An antibody Fv against a Crp-like helix-turn-helix protein

How does an antibody grip a surface where oily and charged groups sit side by side? This site on a Crp-like helix-turn-helix protein from Rhizobiaceae is mostly helical, with a phenylalanine and small alanines among acids, arginines and threonines. A binder has to cover the nonpolar parts while offering partners to any polar groups it takes away from water.

The target sequence: MTRFAMTETALIERLRSLKSKPEMTINLVDIFGPLAALNFSQDEAGAVLRALEQDGIISFTTGNRIRINKPLPA

The starting Fv: VH: EVQLVQSGAEVKKPGESLKISCKGSGYISTLPAFGWVRQMPGKGLEWMGMIDFLFDEIRYSPSFQGQVTISADKSITTAYLQWSSLKASDTAMYYCARLSQRISTRALGPWGQGTLVTVSS VL: DIVMTQTPLSSPVTLGQPASISCRSSQSLLSSTGNTYLSWLQQRPGQPPRLLIYKVSNRFSGVPDRFSGSGAGTDFTLKISRVEAEDVGVYYCMQLIQFPLTFGGGTKVEIK

A model of the two together, with the target as the first chain:
């Protein structure tokens, strides 16, 4: 498994643990902190978040947050 | 739209060095992961390896480890495939392709047009 | 390494008739997250490979709906519902569950 894939898996699992649903907003601190504890850097998590944005699954919003726009991938 | 443009065909002699390129444009510049694939004349497809220069990760197929060098220039979104000493058996078509590593879309494509390398004495 | 085995080696087909290509893997392509990483590629004569289908059954952008994929675990099928002249070429399956990535040996589709 590539580093990108490991980071994406961890990030998706984190979003599921927060019970994320469409229209919810999530503070990036609640993503970056737990991923850093698992040794995924903010740059690595950021790359995955940009990929989710490209898919339309999330968008970046004000206040250091993201909005969930679509159900999380399986 | 992702587009991959490869460097032109090469005719070389055994023992010469060679570096071929694959320049990506469009979406790939934000997720720059490239795979290299060999197709020997009249044969199928063979995985050579990949590079992800956002994560600084290079992986070689065991069959190609030590035989080629994969590298990149991030500033121009370009991946390279390089031989220090070509052999006649390196005669083949070489393709690059975008490697998607996503949980949702893990895939290999779009593909470059290919670079024909001919090595003969 | 995961071995990908395709049958048939060659598939001559009458225009407008269906074609079916089989691919088997030496081990499961199912990931721990429930995704099956099997793709189909098309290589028309003199052209680079083209991604047709990813994750068993998802058509890539611009791929006509006459192409469909199915299967699970180790056993997969690509179908062309009505073969057109431009469908002539070699079709490859490939797995993306683990490195090295591996391809099937190819199936040549040709008009008879």
């Amino acid at each position: 498994m590539t580093r990108f894939a490991m980071t994406e898996t961890a990030l998706i699992e984190r979003l599921r643990s927060l019970k994320s649903k469409p229209e919810m907003t999530i503070n990036l601190v609640d993503i970056f902190g737990p991923l850093a504890a698992l040794n995924f850097s903010q740059d690595e998590a950021g790359a995955v978040l940009r990929a989710l944005e490209q898919d339309g699954i999330i968008s970046f919003t004000t206040g250091n947050r993201i909005r969930i726009n679509k159900p999380l991938p399986a | 739209e992702v587009q991959l443009v490869q460097s032109g065909a090469e005719v070389k002699k055994p023992g010469e060095s060679l570096k071929i390129s694959c320049k990506g444009s469009g979406y790939i510049s934000t997720l720059p992961a490239f795979g290299w694939v060999r197709q020997m004349p009249g044969k199928g497809l063979e995985w050579m390896g990949m590079i992800d220069f956002l994560f600084d990760e290079i992986r070689y197929s065991p069959s190609f480890q030590g035989q080629v060098t994969i590298s990149a220039d991030k500033s121009i979104t370009t991946a390279y495939l390089q031989w220090s000493s070509l052999k006649a058996s390196d005669t083949a078509m070489y393709y690059c392709a975008r490697l998607s590593q996503r949980i949702s879309t893990r895939a290999l494509g779009p593909w470059g047009q290919g670079t024909l390398v001919t090595v003969s004495s | 390494d995961i071995v990908m085995t395709q049958t048939p080696l060659s598939s001559p087909v009458t225009l407008g008739q269906p074609a079916s290509i089989s691919c088997r893997s030496s081990q499961s392509l199912l990931s721990s997250t429930g995704n099956t990483y099997l793709s189909w590629l098309q290589q028309r004569p003199g052209q680079p490979p083209r991604l047709l289908i990813y994750k068993v059954s998802n058509r890539f952008s611009g791929v006509p709906d006459r192409f469909s994929g199915s299967g699970a675990g180790t056993d997969f099928t690509l179908k062309i519902s009505r073969v057109e002249a431009e469908d002539v070429g070699v079709y490859y399956c490939m797995q993306l569950i683990q490195f090295p990535l591996t391809f099937g040996g190819g199936t040549k589709v040709e008009i008879k």

Binder residues are labelled VH or VL and numbered sequentially along each chain. Every structure and outcome here comes from computation, with no affinity measured. Each mutant is compared with its parent, the best design so far, which stays in place unless the mutant beats it.

The first mutant has aspartate in place of VH Arg102 and tryptophan in place of VL Asn35. The arginine, in CDR-H3, lies against target Phe4, forms salt bridges with Glu8 and Asp55, and hydrogen-bonds to the Ala51 backbone. The asparagine, in CDR-L1, grazes target Ala74. Applied together, the replacements yield a far looser predicted binder. No reliable pose emerges, plausibly because an acid now faces two acids, though the tryptophan may contribute.

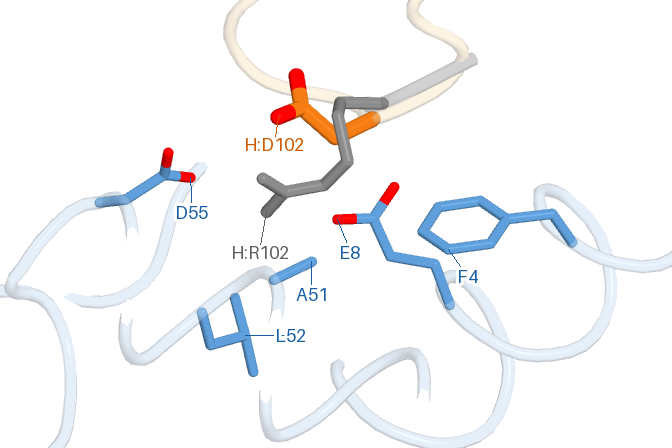
Aspartate in place of VH Arg102, overlaid on the parent's pose, with the old side chain gray, the new orange, and target Phe4, Glu8 and Asp55 blue. These views use one predicted model apiece and draw its polar contacts as dashes; the discussion ignores those that don't recur across predictions.

Next comes leucine in place of VL Phe99, a CDR-L3 residue resting on target Thr2. The outcome is a predicted gain in binding, and this mutant becomes the parent. Leucine only brushes target Met1 and Thr2, so perhaps a smaller side chain fits more easily beside the target's N-terminus.

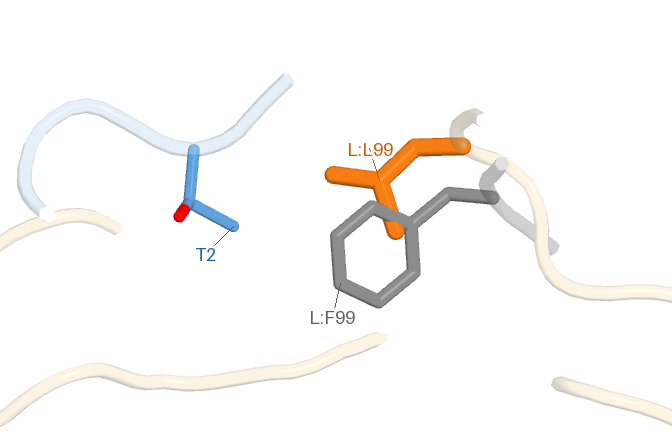
Leucine in place of VL Phe99, beside target Thr2.

Serine in place of VH Phe55 is paired with valine in place of the salt-bridging VH Arg102. The phenylalanine, in CDR-H2, nestles among target Arg3, Phe4, Thr7, Glu44 and Ala47. The computed call: far worse. The complex is poorly defined, and losing either the ring or the charge could be responsible.

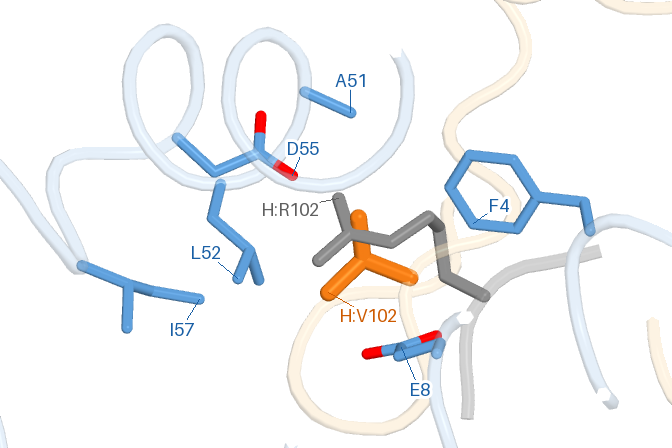
Valine in place of VH Arg102, near target Phe4, Glu8 and Asp55.

Another mutant has tyrosine in place of VH Glu57 and valine in place of VL Thr33. The glutamate contacts target Thr2 and Arg3, hydrogen-bonding to the latter's backbone, while the threonine skims target Thr9 and Ala74. The verdict is reduced predicted binding. Without a dependable pose, loss of that backbone bond is only a possible cause.

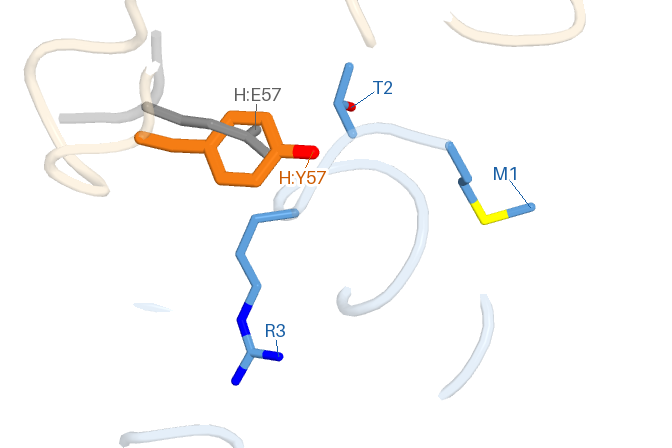
Tyrosine in place of VH Glu57, near target Met1, Thr2 and Arg3.

Tyrosine goes in place of VH Pro32, which has no lasting target contact, and aspartate in place of the lightly touching VL Thr33. The pair yields a binder predicted to match the parent. The tyrosine hydrogen-bonds to target Gln54, the aspartate grazes Thr9 and Arg16, and VH Ser104 meets target Pro73. These gains may be cancelled as VH Arg102 loses its bridge to target Glu8 and VH Leu31 leaves target Phe4.

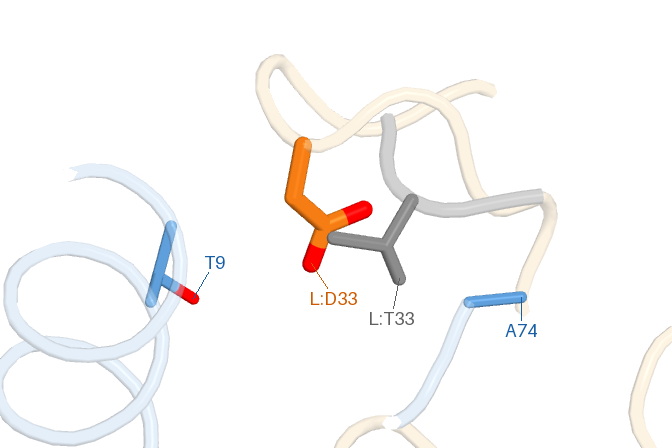
Aspartate in place of VL Thr33, near target Thr9 and Ala74.

Leucine in place of VH Asp52 comes with proline in place of VH Ser104. The originals just reach target Phe4 and Pro73, respectively. The outcome is a large predicted loss of binding, with no trustworthy pose. Such faint contacts hardly explain it, so the replacements may disturb the shape of the loops.

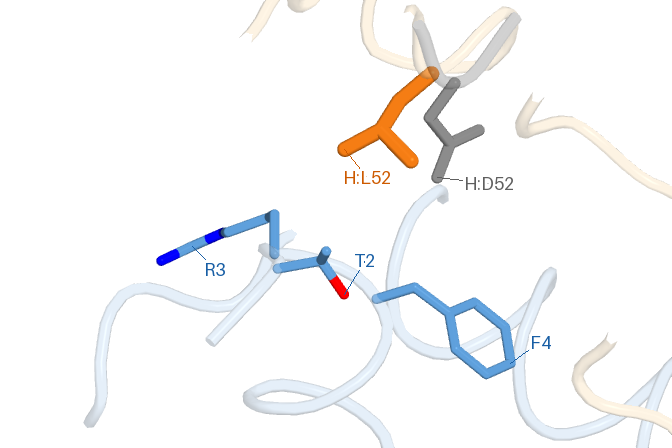
Leucine in place of VH Asp52, overlaid on the parent's pose, near target Thr2, Arg3 and Phe4.

Valine in place of VL Ile97 trims a CDR-L3 residue with no persistent target contact. The predicted call: no difference. Valine brushes target Met1 and VH Leu54 slips off target Ala47, both apparently minor changes.

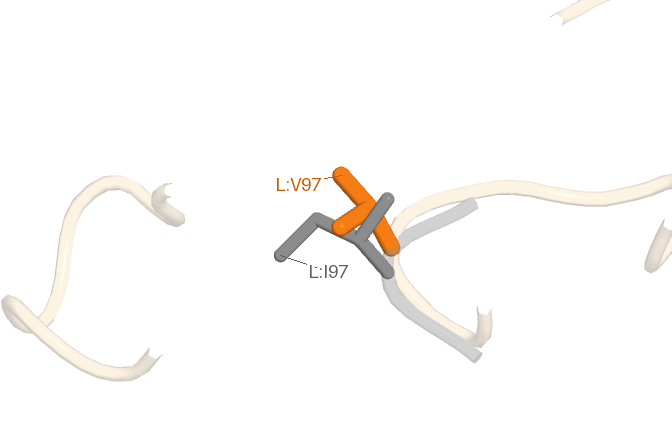
Valine in place of VL Ile97, with no target residue close enough to draw.

Tryptophan in place of VH Arg102, partner of the two target acids, accompanies asparagine in place of VH Ile103, which lies along target Glu8, Thr9 and Ile12. The verdict is weaker modelled binding. Tryptophan covers target Phe4, Glu8, Val48, Ala51 and Leu52, while asparagine keeps a backbone hydrogen bond to Glu8 and adds a bond to Thr9. The new contacts probably cannot repay the missing salt bridges and isoleucine packing.

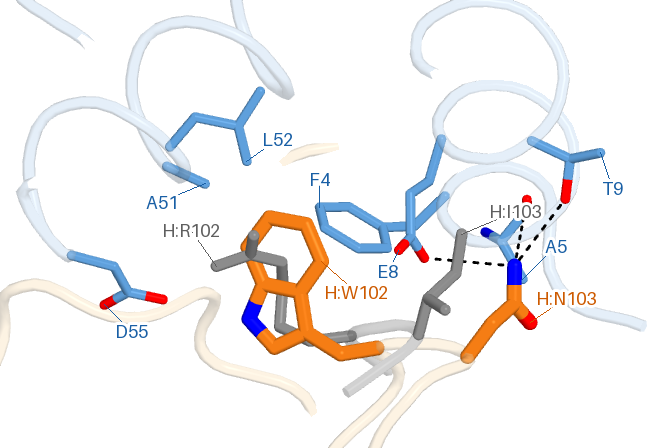
Tryptophan and asparagine in place of VH Arg102 and Ile103, near target Phe4, Glu8, Thr9 and Asp55.

Glycine goes in place of VH Thr30, which skims target Gln54, and phenylalanine in place of VL Leu99, which skims target Met1 and Thr2. Together they yield a looser predicted binder. Glycine grazes target Ala47, the ring returns to Thr2, and VH Glu57 loses its packing against target Arg3. Undoing the earlier leucine replacement likely explains at least part of this.

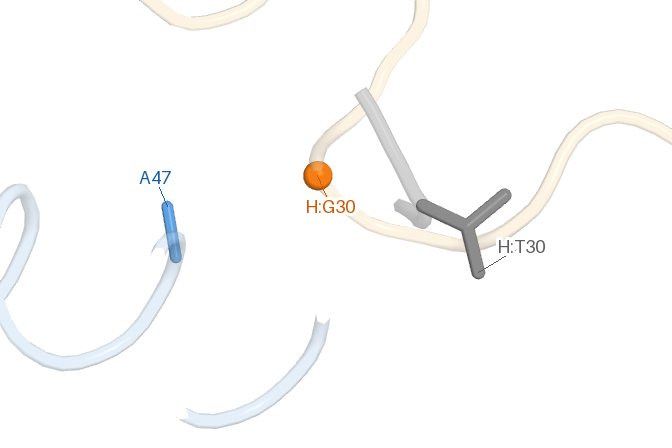
Glycine in place of VH Thr30, near target Ala47, with the parent overlaid on the new pose.

Lysine in place of VH Phe55 changes only the residue lodged among target Arg3, Phe4, Thr7, Glu44 and Ala47. The outcome is a steep loss of predicted binding, with no convincing pose. Even with target Glu44 nearby, a flexible, charged chain seems a poor substitute for a broad nonpolar ring.

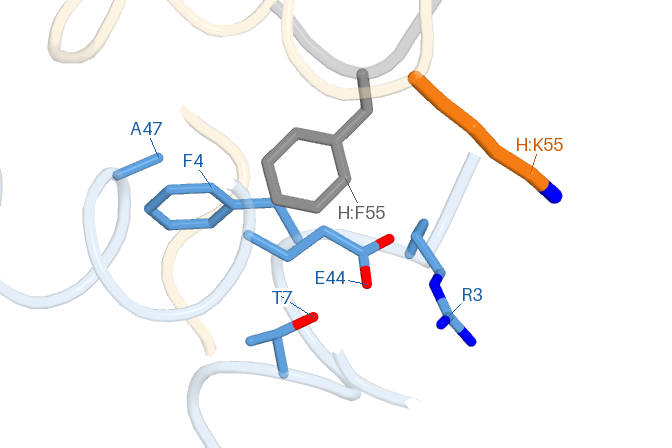
Lysine in place of VH Phe55, among target Arg3, Phe4, Thr7, Glu44 and Ala47.

Glycine in place of VH Leu54, which rests on target Ala47, joins aspartate in place of VL Thr33, beside target Thr9 and Ala74. The computed call: better, and both are carried forward. Glycine makes no stable contact and aspartate keeps the same light ones, but VH Arg106 and VL Leu99 now press on target Met1, while some packing on target Phe4 and Glu8 is lost. The Fv may be settling differently, though neither replacement can be singled out.

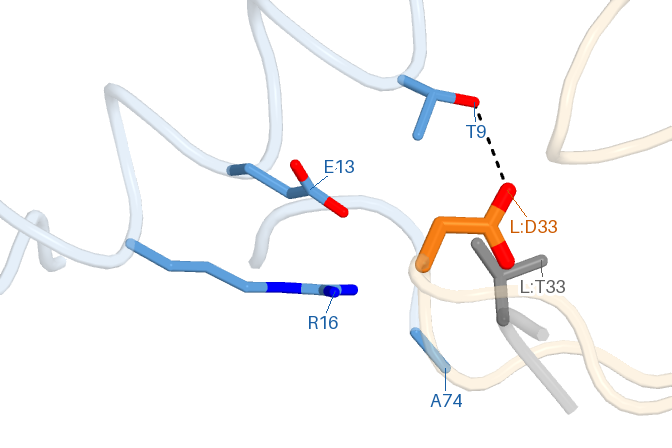
Aspartate in place of VL Thr33, near target Thr9, Glu13, Arg16 and Ala74.

Threonine in place of VH Ile28, a CDR-H1 residue without a regular target partner, comes with valine in place of VL Ile97, which now grazes target Met1. The verdict is improved predicted binding, making this the parent. Threonine hydrogen-bonds to target Gln54, while valine keeps the same faint touch. Since valine alone is neutral in an earlier parent, the new bond is the likelier cause.

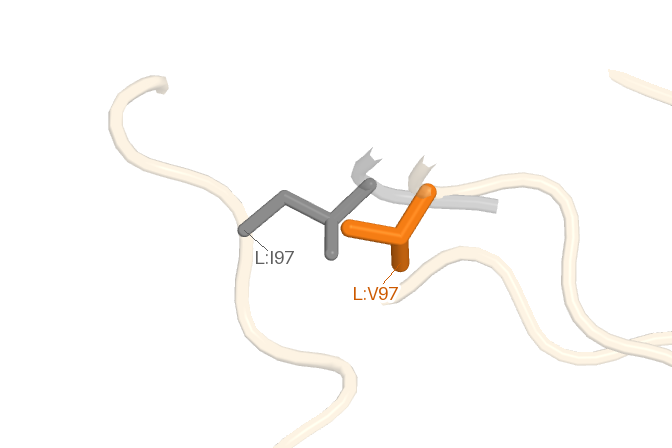
Valine in place of VL Ile97, with no target residue within drawing range.

Isoleucine then goes in place of VH Thr28, partner of target Gln54, and threonine in place of VL Asp33, beside target Thr9 and Ala74. Applied to the parent, these reversions yield a weaker modelled binder. Threonine leans on target Thr9 and VH Arg102 regains its bridge to target Glu8, but both VH 28 and VH Arg102 lose hydrogen bonds to target Gln54, which may outweigh those gains.

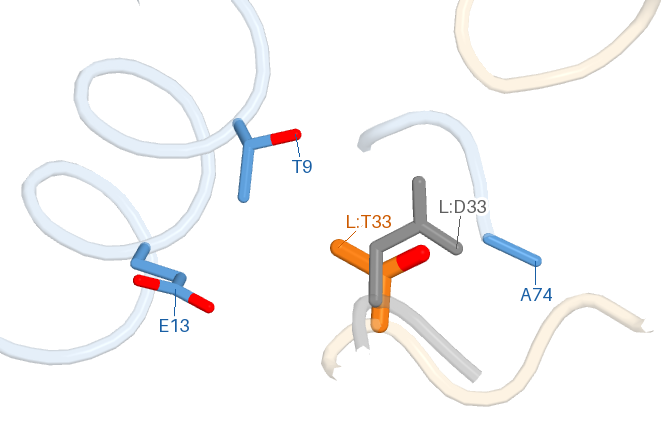
Threonine in place of VL Asp33, near target Thr9, Glu13 and Ala74.

Serine in place of VH Asp56 removes a CDR-H2 charge that does not steadily engage the target. The outcome is no real change in predicted binding. Serine finds no partner either, which probably explains the indifference.

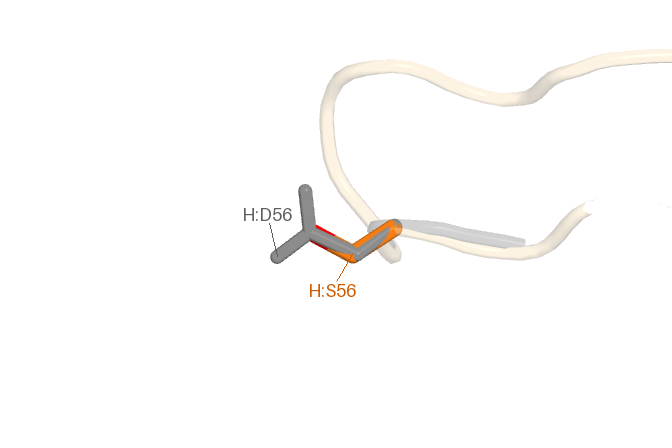
Serine in place of VH Asp56, with no target residue near enough to show.

Glutamine in place of VH Phe55 is combined with tryptophan in place of VH Gln101. The old ring contacts target Arg3, Phe4, Glu44 and Ala47, and the old glutamine hydrogen-bonds to target Thr2 and touches Phe4. The predicted call: much worse. No clear pose results, perhaps because two neighbours of target Phe4 change at once.

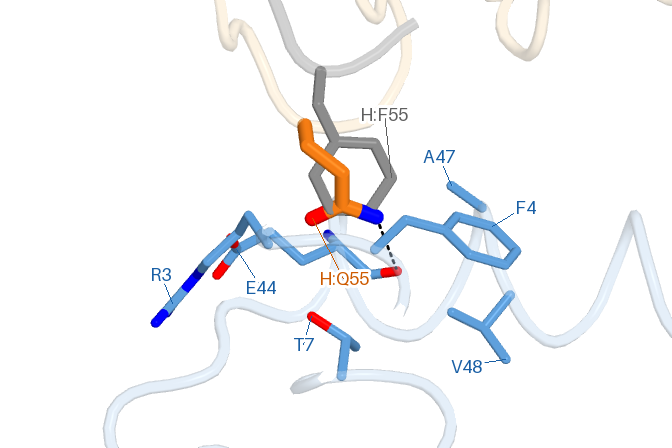
Glutamine in place of VH Phe55, near target Arg3, Phe4, Glu44 and Ala47.

Proline in place of VH Phe55 alters that same set of ring contacts on its own. The verdict is reduced computed binding. Proline holds no contact with the target, and although VH Arg102 recovers its bridge to target Glu8, this apparently cannot make up for the ring.

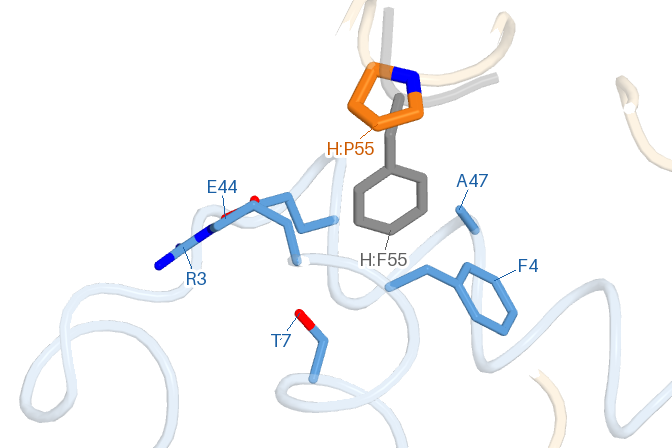
Proline in place of VH Phe55, near target Arg3, Phe4, Glu44 and Ala47.

Aspartate goes in place of VH Leu31, by now without a steady contact, and threonine in place of VH Ser104, which brushes target Asp55. The pair yields a tighter predicted binder and is kept. Aspartate grazes target Phe4, threonine settles on Pro73, and VH Arg102 trades its bond to target Gln54 for the Glu8 bridge and packing on Ala51. Threonine's extra methyl and the reseated arginine may both help, but the replacements are not tested separately.

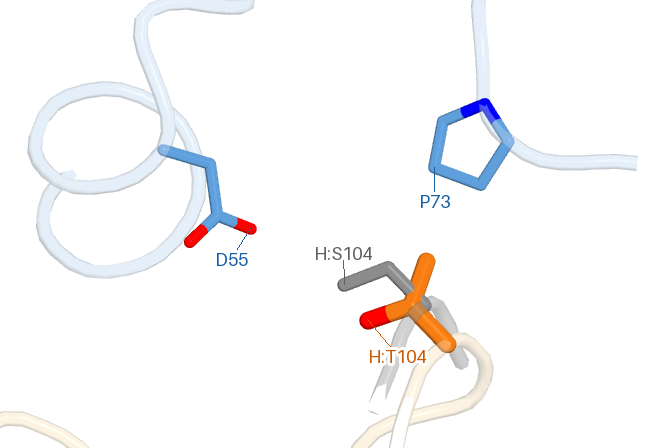
Threonine in place of VH Ser104, near target Asp55 and Pro73.

Asparagine in place of VH Thr30 changes a residue that now lies against target Arg50, Ala51 and Gln54 and hydrogen-bonds to the last. The outcome is essentially unchanged predicted binding, so threonine stays. Asparagine preserves the bond and most of the packing, which seems to suffice.

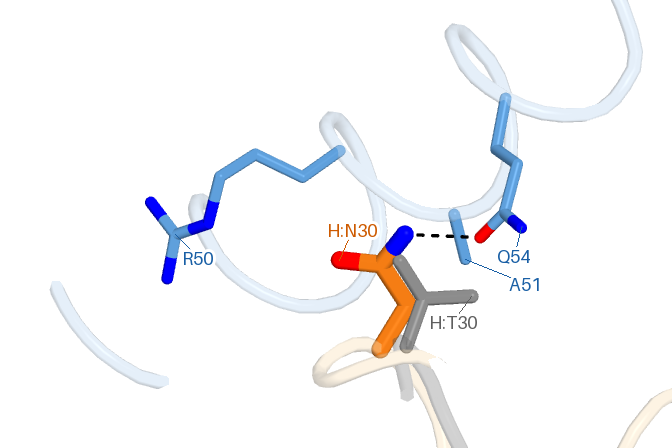
Asparagine in place of VH Thr30, near target Arg50, Ala51 and Gln54.

The best design overall carries VH Thr28, Asp31, Gly54 and Thr104 with VL Asp33, Val97 and Leu99. It is predicted to bind far better than the start, through a confidently modelled interface.

Its sequence: VH: EVQLVQSGAEVKKPGESLKISCKGSGYTSTDPAFGWVRQMPGKGLEWMGMIDFGFDEIRYSPSFQGQVTISADKSITTAYLQWSSLKASDTAMYYCARLSQRITTRALGPWGQGTLVTVSS VL: DIVMTQTPLSSPVTLGQPASISCRSSQSLLSSDGNTYLSWLQQRPGQPPRLLIYKVSNRFSGVPDRFSGSGAGTDFTLKISRVEAEDVGVYYCMQLVQLPLTFGGGTKVEIK

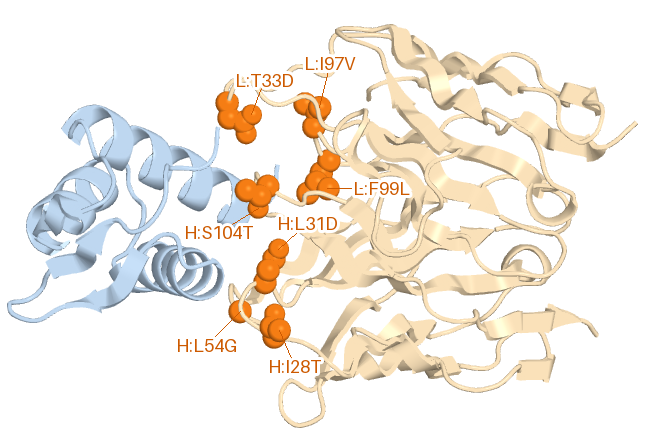
The final complex, with the target pale blue, the binder pale orange, and side chains that differ from the start as orange spheres.

The predictions favor an interface carried mainly by VH, with an aromatic ring at VH 55 beside target Phe4 and an arginine at VH 102 bridging target Glu8 and Asp55. Small polar residues at VH 28 and 30 supply hydrogen bonds to target Gln54. VH Glu57, Arg59 and Gln101 bond to the target's first three residues, while VH Ile103 and Thr104 rest on target Glu8 and Pro73. At VL 99, beside target Met1, leucine is preferred to phenylalanine.

The models argue against giving up the ring at VH 55. They also disfavor every mutant that replaces VH Arg102 or Glu57, and the one combining leucine at VH 52 with proline at VH 104, although all that evidence comes from paired replacements. The predicted gains come from keeping the central ring and charge while adjusting the residues around them.